# Reading the interface between a nanobody and a Fusobacterium regulator

The starting design is a 126-residue nanobody that sits against a mostly helical patch of its target, a transcriptional regulator from Fusobacterium.

The target, possibly one domain of the full protein: MEQIILKNQTSILTAEEVASICKVKIGKAYQIIRVLNKELEKKGFLTLRGRVNREYLLERLGLKESA

The starting nanobody: AVQLQASGGGFVQPGGSLRLSCAASGFTLPIFTDGWFRQAPGKEREFVSAIDAFIRITYYADSVKGRFTISRDNSKNTVYLQMNSLRAEDTATYYCARVEDADEDTVGRPENYSVWGQGTQVTVSS

A model of the two together, with the target as the first chain:
């Protein structure tokens, strides 16, 4: 597994932040986090329980800009 | 606005198979759940199956588990319901519907769905 360096705290979202971005309730936000982190682990990334990479969430939503 | 169109119904003998399609049009974020409901004459609309578009979690009514399979093709914005081992009691008009926030407690409740497609008839008879 390649090492993953977290750049700063704004790159990691809490369940409440995920719920706000996705416009879902907190329970759904935790479910989204769990699923996305499982995807990231399969790609070789380290993950944090109850948190998810902001850029990955935006990419999966189709909102990430190329620049 | 999102519009849904169900298709694929028809006549089939008991034990046969059909595949229903629900094509969506319109742009939205991929945070929604698409569901299938059915209604036989004189009966209330009954939950059949649903799939979350984003995390792909699936739900099934007990009466169809092991016989029906729901799936989604994101590139075509289309949900499928593969119905195997069909029985006479599966005869109904089948509707697809969409809701933006659902969990296991709410996914089976038709009043929570905000967008509905036109029905497609499934008839299982000898």
């Amino acid at each position: 597994m390649e090492q993953i360096i977290l750049k700063n705290q704004t790159s990691i979202l809490t369940a409440e932040e995920v719920a706000s971005i996705c416009k879902v309730k907190i329970g759904k936000a935790y479910q989204i986090i769990r699923v996305l982190n499982k995807e990231l682990e399969k790609k070789g990334f380290l993950t944090l329980r109850g948190r998810v990479n902001r850029e990955y969430l935006l990419e999966r939503l189709g909102l990430k800009e190329s620049a | 606005a999102v519009q849904l169109q169900a298709s694929g119904g028809g006549f089939v003998q008991p034990g046969g198979s059909l595949r229903l399609s629900c094509a969506a049009s319109g742009f939205t974020l991929p945070i929604f759940t698409d569901g299938w409901f059915r209604q036989a004459p004189g009966k209330e609309r009954e939950f059949v199956s649903a799939i979350d578009a984003f995390i792909r979690i699936t739900y099934y009514a007990d009466s169809v588990k092991g016989r029906f399979t729901i799936s989604r093709d994101n590139s075509k914005n289309t949900v499928y319901l593969q119905m195997n081992s069909l029985r006479a009691e599966d005869t109904a008009t089948y509707y697809c519907a969409r809701v933006e926030d659902a969990d296991e407690d709410t996914v089976g409740r038709p009043e929570n769905y905000s967008v509905w497609g036109q029905g497609t008839q499934v008839t299982v008879s000898s």

Every verdict on binding here, like every structure, comes from computation rather than measurement. Residues are numbered sequentially along each chain, with no antibody numbering scheme.

In CDR1, L29 rests on target L63, P30 on target L61, and I31 on target C22 and L61. In CDR2, F54 lies among target I32, L36, L57, R60 and L61, and its backbone hydrogen-bonds to that arginine. Binder I55 covers target Q31, I32 and V35, binder I57 touches target Q31, and binder D52 forms a salt bridge with target K28. In CDR3, D101 lies against target V24 and K25 and hydrogen-bonds to the lysine's backbone.

## The nonpolar contacts of CDR1 and CDR2

What happens when L29I, I31Y and F54M together change the binder residues facing target L63, C22 and the patch around L61? The design scores far below the start, and the model cannot place it reliably. Tyrosine may be too bulky, or methionine a poor substitute for a flat ring, but the three mutations cannot be separated.

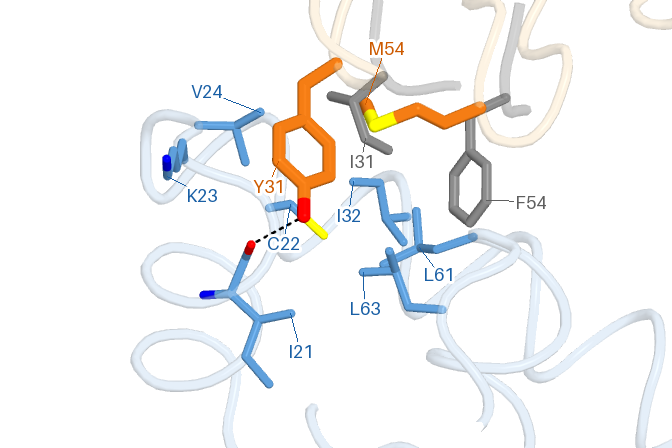
Binder F54M and I31Y near target C22, I32, L61 and L63, with old side chains gray, new ones orange and target residues blue. Throughout, dashed lines are the polar contacts of just the one model drawn; only those that persist from model to model count as bonds in the text.

How do the polar mutations I55N and I57T fare, where both isoleucines touch target Q31 and the first also covers target I32 and V35? They are predicted to destabilize the complex relative to the start. No dependable pose emerges, though a loss of nonpolar cover for the target helix is a plausible cause.

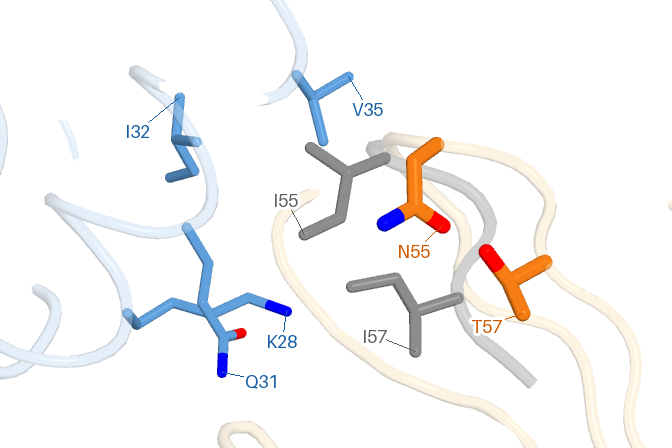
Binder I55N and I57T beside target K28, Q31, I32 and V35.

What about F54M, in the patch around target L57 and L61, paired with I57V, which shortens the side chain on target Q31? This design also scores below the start. Its placement is uncertain, so we can only suspect that losing the ring, the methyl group or both loosens the fit.

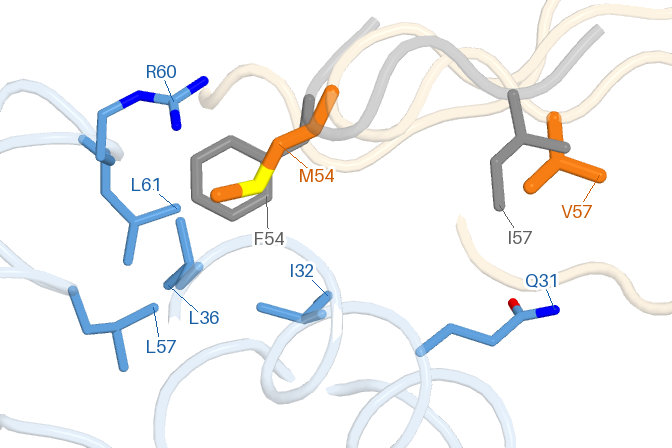
Binder F54M and I57V with target Q31, I32, L57, R60 and L61.

Does it matter if I55L merely moves a branch in the side chain lying on target Q31, I32 and V35? The design scores above the start and becomes the running best. Leucine touches the same three residues, while binder I57 leaves target Q31. Since the two isomers are similarly hydrophobic, shape is the likely explanation: branching farther from the backbone may suit this helix surface.

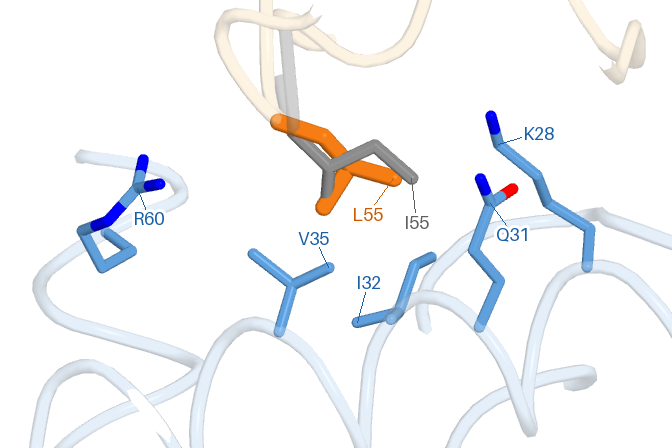
Binder I55L against target Q31, I32 and V35.

## CDR3 and the surface around target K28

With leucine carried forward, what do T33V, A102S and N112E do? Of the old residues, only A102 has a steady contact, a backbone hydrogen bond to target K28. The trio is predicted to stabilize the complex, and all three join the running best.

S102 keeps the backbone bond, V33 just grazes target K28, and E112 finds no lasting partner. Elsewhere, binder Y59 and E104 gain hydrogen bonds to target Q31, and E104 gains a salt bridge to target R34, while binder L29 and F54 lose target L63 and L36 respectively. The loops may settle differently, favoring polar contacts, but no one mutation can take the credit.

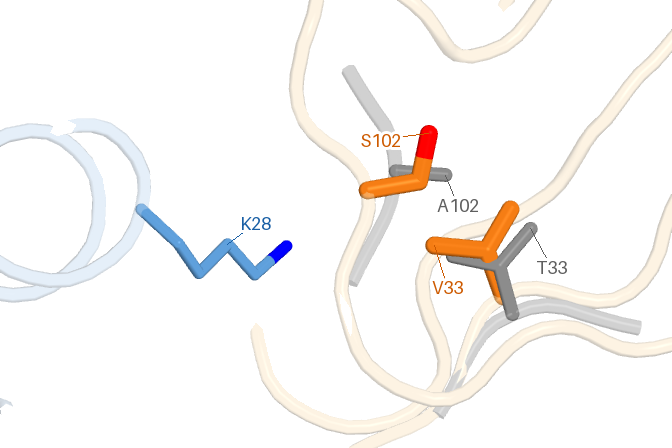
Binder A102S and T33V near target K28.

Suppose S102Q and D103N put amides where the binder's serine backbone and aspartate both meet target K28: what follows? The design scores below the running best. Q102 touches and hydrogen-bonds to target K28 and makes a backbone bond with target K25, which N103 also touches. Binder F54 regains target L36, and E104 reaches target G27. However, binder D101 loses its hold on target V24 and K25, which may cost more than the new contacts return.

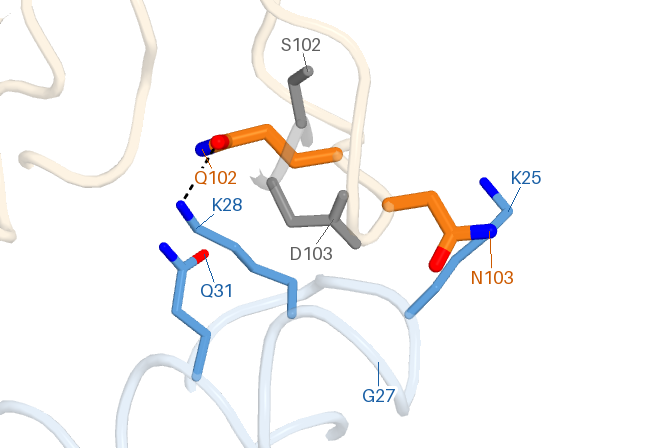
Binder S102Q and D103N beside target K25, G27, K28 and Q31.

## The patch around target C22 and L61

What does I31E do on its own, placing a carboxylate where isoleucine rests on target C22 and L61? It is predicted to destabilize the complex greatly, and no trustworthy pose remains. The likely reason is that a charged group must shed water to lie on this nonpolar surface and gets little in return.

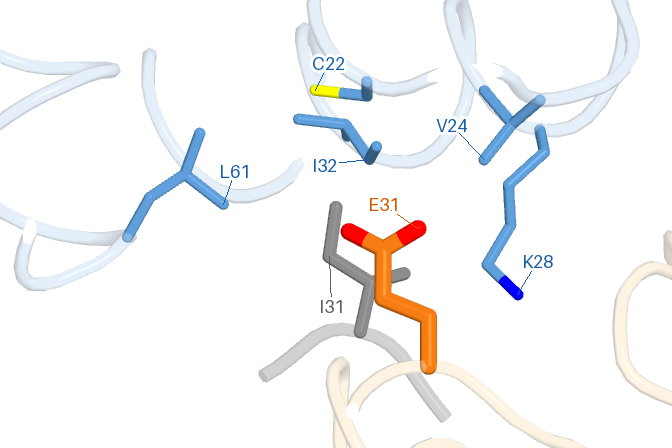
Binder I31E near target C22, V24, I32 and L61.

And if I31W enlarges that same side chain, F54Q replaces the ring beside target L57 and L61, and R56A removes a positive charge close to target R60? The design scores far below the running best, with its position unresolved. Any relief of charge repulsion seems to be outweighed, perhaps by the bulk of tryptophan or by a polar amide in the hydrophobic patch.

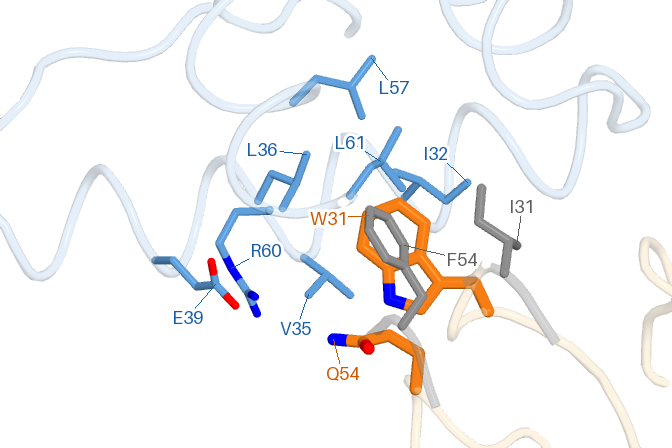
Binder I31W and F54Q with target I32, L36, L57, R60 and L61.

## Along the helix carrying target Q31

Now that the surrounding contacts have shifted, how does L55I fare on target Q31, I32 and V35? Restoring isoleucine scores below the running best. It touches the same residues, but binder E104 loses its salt bridge to target R34. Leucine is thus favored in two backgrounds, possibly because its shape also influences how CDR3 meets the helix.

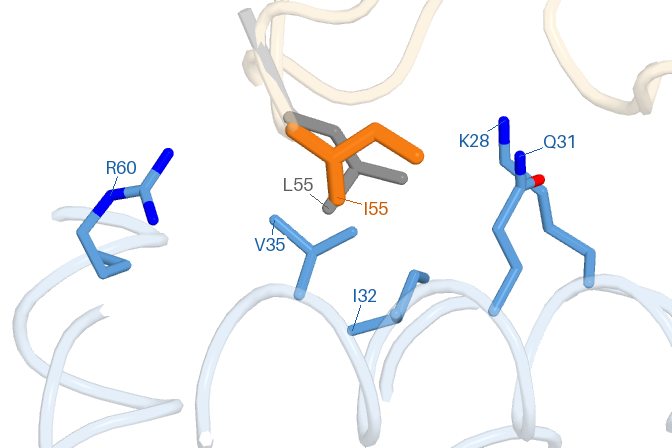
Binder L55I against target Q31, I32 and V35.

Binder Y59 hydrogen-bonds to target Q31, so what comes of Y59H, another ring capable of hydrogen bonding? The mutation is predicted to destabilize the complex by a wide margin. Histidine makes no steady target contact, and binder S102 loses its backbone bond to target K28, although F54 regains target L36. Histidine is probably too short to reach where the tyrosine hydroxyl does.

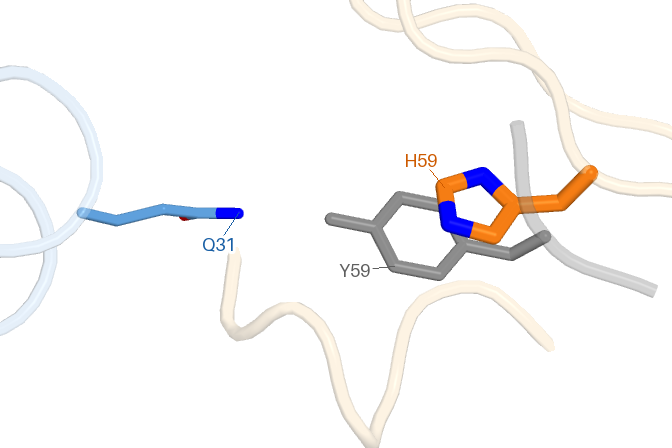
Binder Y59H near target Q31.

What if F54D puts an acid in place of the ring on target I32, L57, R60 and L61, while L55W enlarges its neighbor on target Q31, I32 and V35? The pair scores far below the running best and yields no reliable structure. Aspartate might in principle pair with the arginine, but the rest of its surroundings are nonpolar, and tryptophan may crowd the helix.

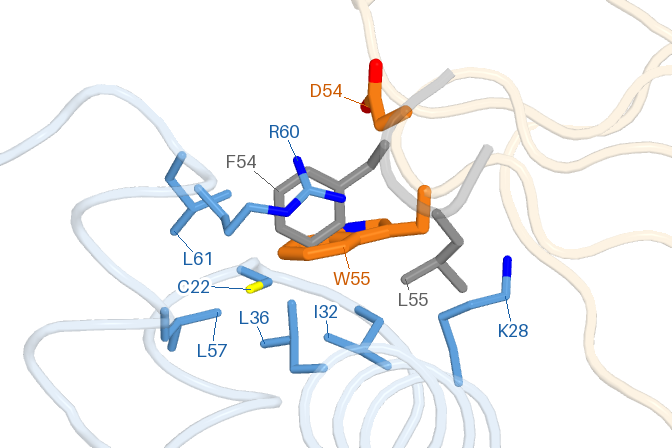
Binder L55W and F54D with target K28, I32, L57, R60 and L61.

## The CDR1 and CDR3 flanks

How does the complex respond to smaller side chains in CDR1, through L29S and I31V? By now L29 has no steady contact, while I31 touches target C22 and L61. The design scores above the running best and replaces it, so both mutations are carried forward. S29 has no steady partner either, and V31 keeps only target C22. The contacts do not explain the gain, and we cannot tell which mutation supplies it.

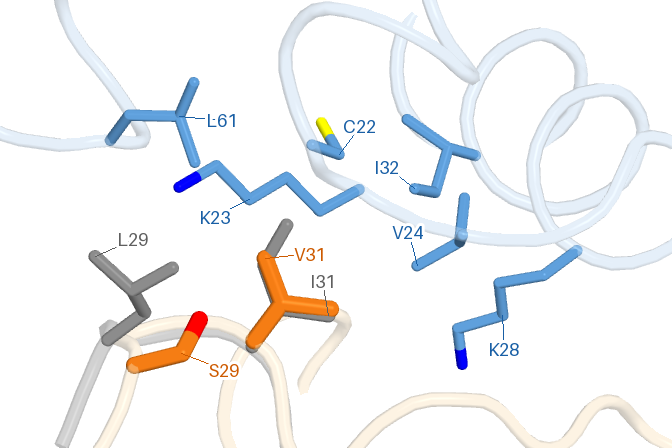
Binder I31V and L29S near target C22, V24 and L61.

Binder E104 touches and hydrogen-bonds to target Q31 and pairs with target R34, so what does shortening it with E104D do? The design scores about level with the running best, which keeps its glutamate. Aspartate retains the salt bridge but gives up the glutamine contacts, suggesting that those contribute little from this position.

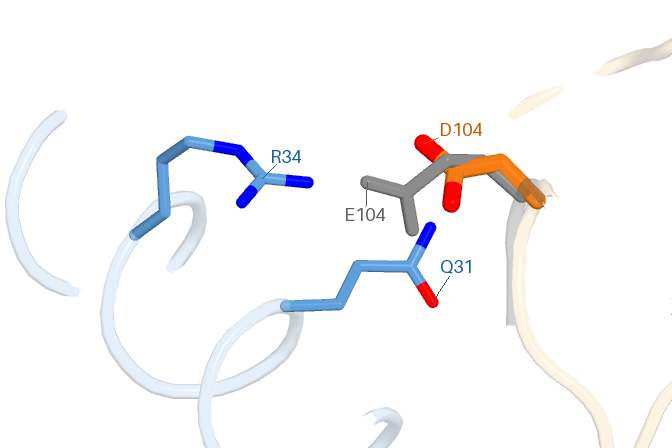
Binder E104D beside target Q31 and R34.

## CDR2 and CDR3 side by side

What happens when that same E104D accompanies L55R, which replaces the leucine on target Q31, I32 and V35? The combination is predicted to destabilize the complex severely, and the model settles on no clear pose. Because E104D alone changes little, arginine is the probable cause, bringing a long, charged side chain to a largely nonpolar site near target K28.

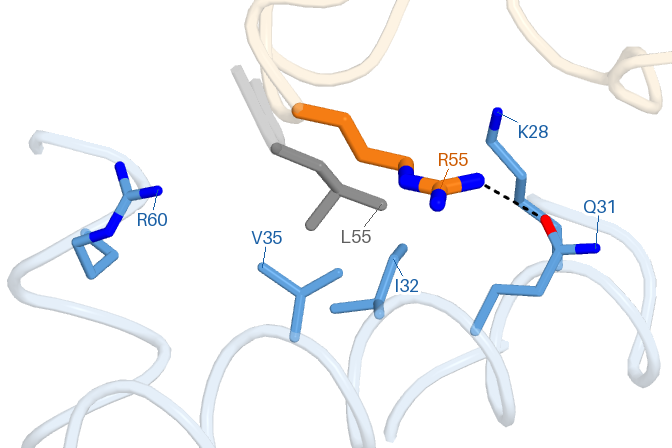
Binder L55R with target K28, Q31, I32 and V35.

How about L55K on that same helix surface, with Y59R and S102T at the positions that hydrogen-bond to target Q31 and K28? This design scores far below the running best, and its contacts cannot be read with confidence. Two added positive charges may be unwelcome on a face already bearing lysines and arginines, though threonine could also contribute.

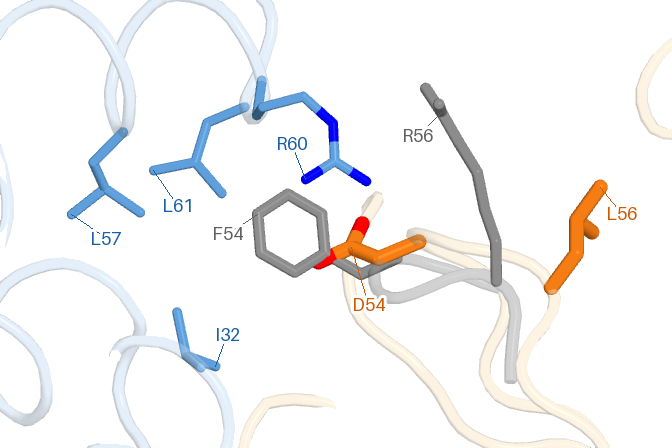
Binder F54D and R56L, laid onto the earlier design's pose, near target I32, L57, R60 and L61.

That view belongs to a separate design, which comes just before the lysine design in the series and is made from the same running best. What do its mutations F54D, R56L and D103I do, replacing the ring in the hydrophobic patch, the positive charge near target R60 and the aspartate on target G27 and K28? They are predicted to destabilize the complex greatly, leaving no dependable pose. A buried charge at binder position 54 is a plausible cause, but it is not isolated.

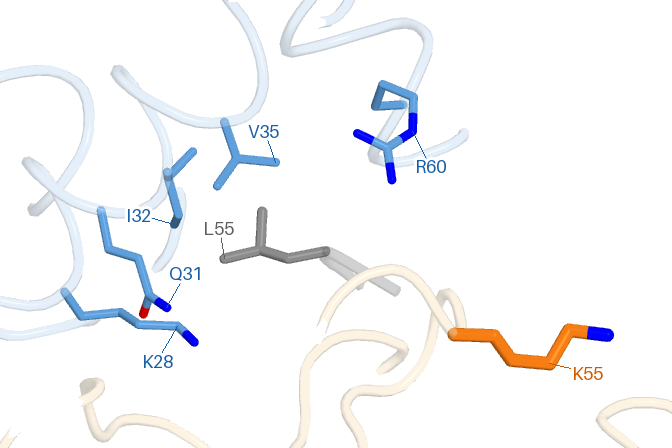
Binder L55K, laid onto the earlier design's pose, near target K28, Q31, I32 and V35.

What results from D52I, F54V and D103P, which alter the salt bridge partner of target K28, the ring beside target L57 and L61, and the residue on target G27 and K28? The design scores far below the running best, with no convincing placement. Isoleucine cannot form the salt bridge, valine fills less space than phenylalanine, and proline restricts the loop backbone, so any of them could be responsible.

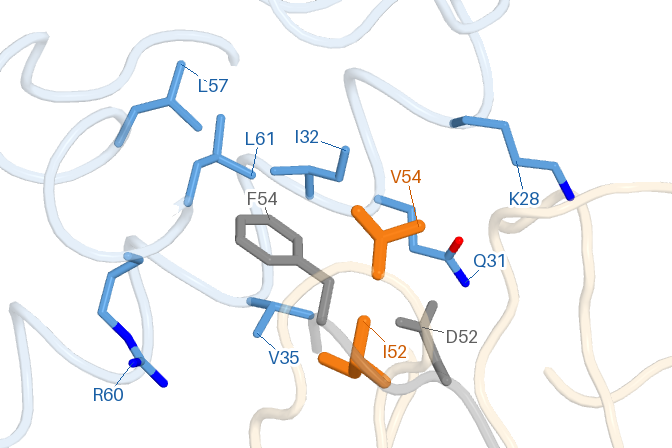
Binder F54V and D52I with target K28, I32, L57, R60 and L61.

## What this target wants from a binder

The best design overall carries L29S, I31V, T33V, I55L, A102S and N112E. It scores far above the start, and its interface is predicted with confidence.

Its sequence: AVQLQASGGGFVQPGGSLRLSCAASGFTSPVFVDGWFRQAPGKEREFVSAIDAFLRITYYADSVKGRFTISRDNSKNTVYLQMNSLRAEDTATYYCARVEDSDEDTVGRPEEYSVWGQGTQVTVSS

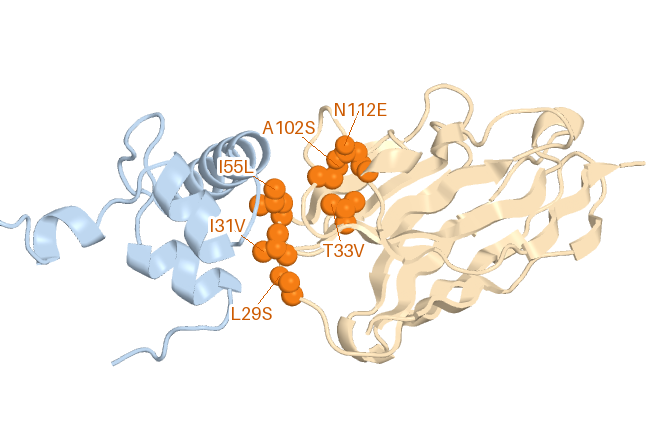
The whole final complex, with the target pale blue, the binder pale orange and side chains that differ from the start as orange spheres.

The predictions favor a nonpolar center of well-matched shapes. Binder F54 lies on target I32, L57, R60 and L61, and every design replacing it scores lower, although none changes it alone. Binder position 55 favors leucine over isoleucine against target Q31, I32 and V35, with binder I57 also touching that valine. At binder position 31, a modest aliphatic side chain suits target C22.

Around this center, the predictions favor acids and hydrogen-bonding groups that complement a positively charged surface. Binder D52 pairs with target K28, and either glutamate or aspartate at binder position 104 pairs with target R34. Binder Y59 reaches target Q31, while D101, S102 and D103 of CDR3 follow the target from V24 to K28.

The predictions argue against a carboxylate at binder position 31, positive charge at 55 and histidine at 59. With less certainty, because the mutations come in groups, they also disfavor bulky aromatics at 31 or 55, loss of the ring at 54, and CDR3 changes that gain contacts at the expense of those made by D101.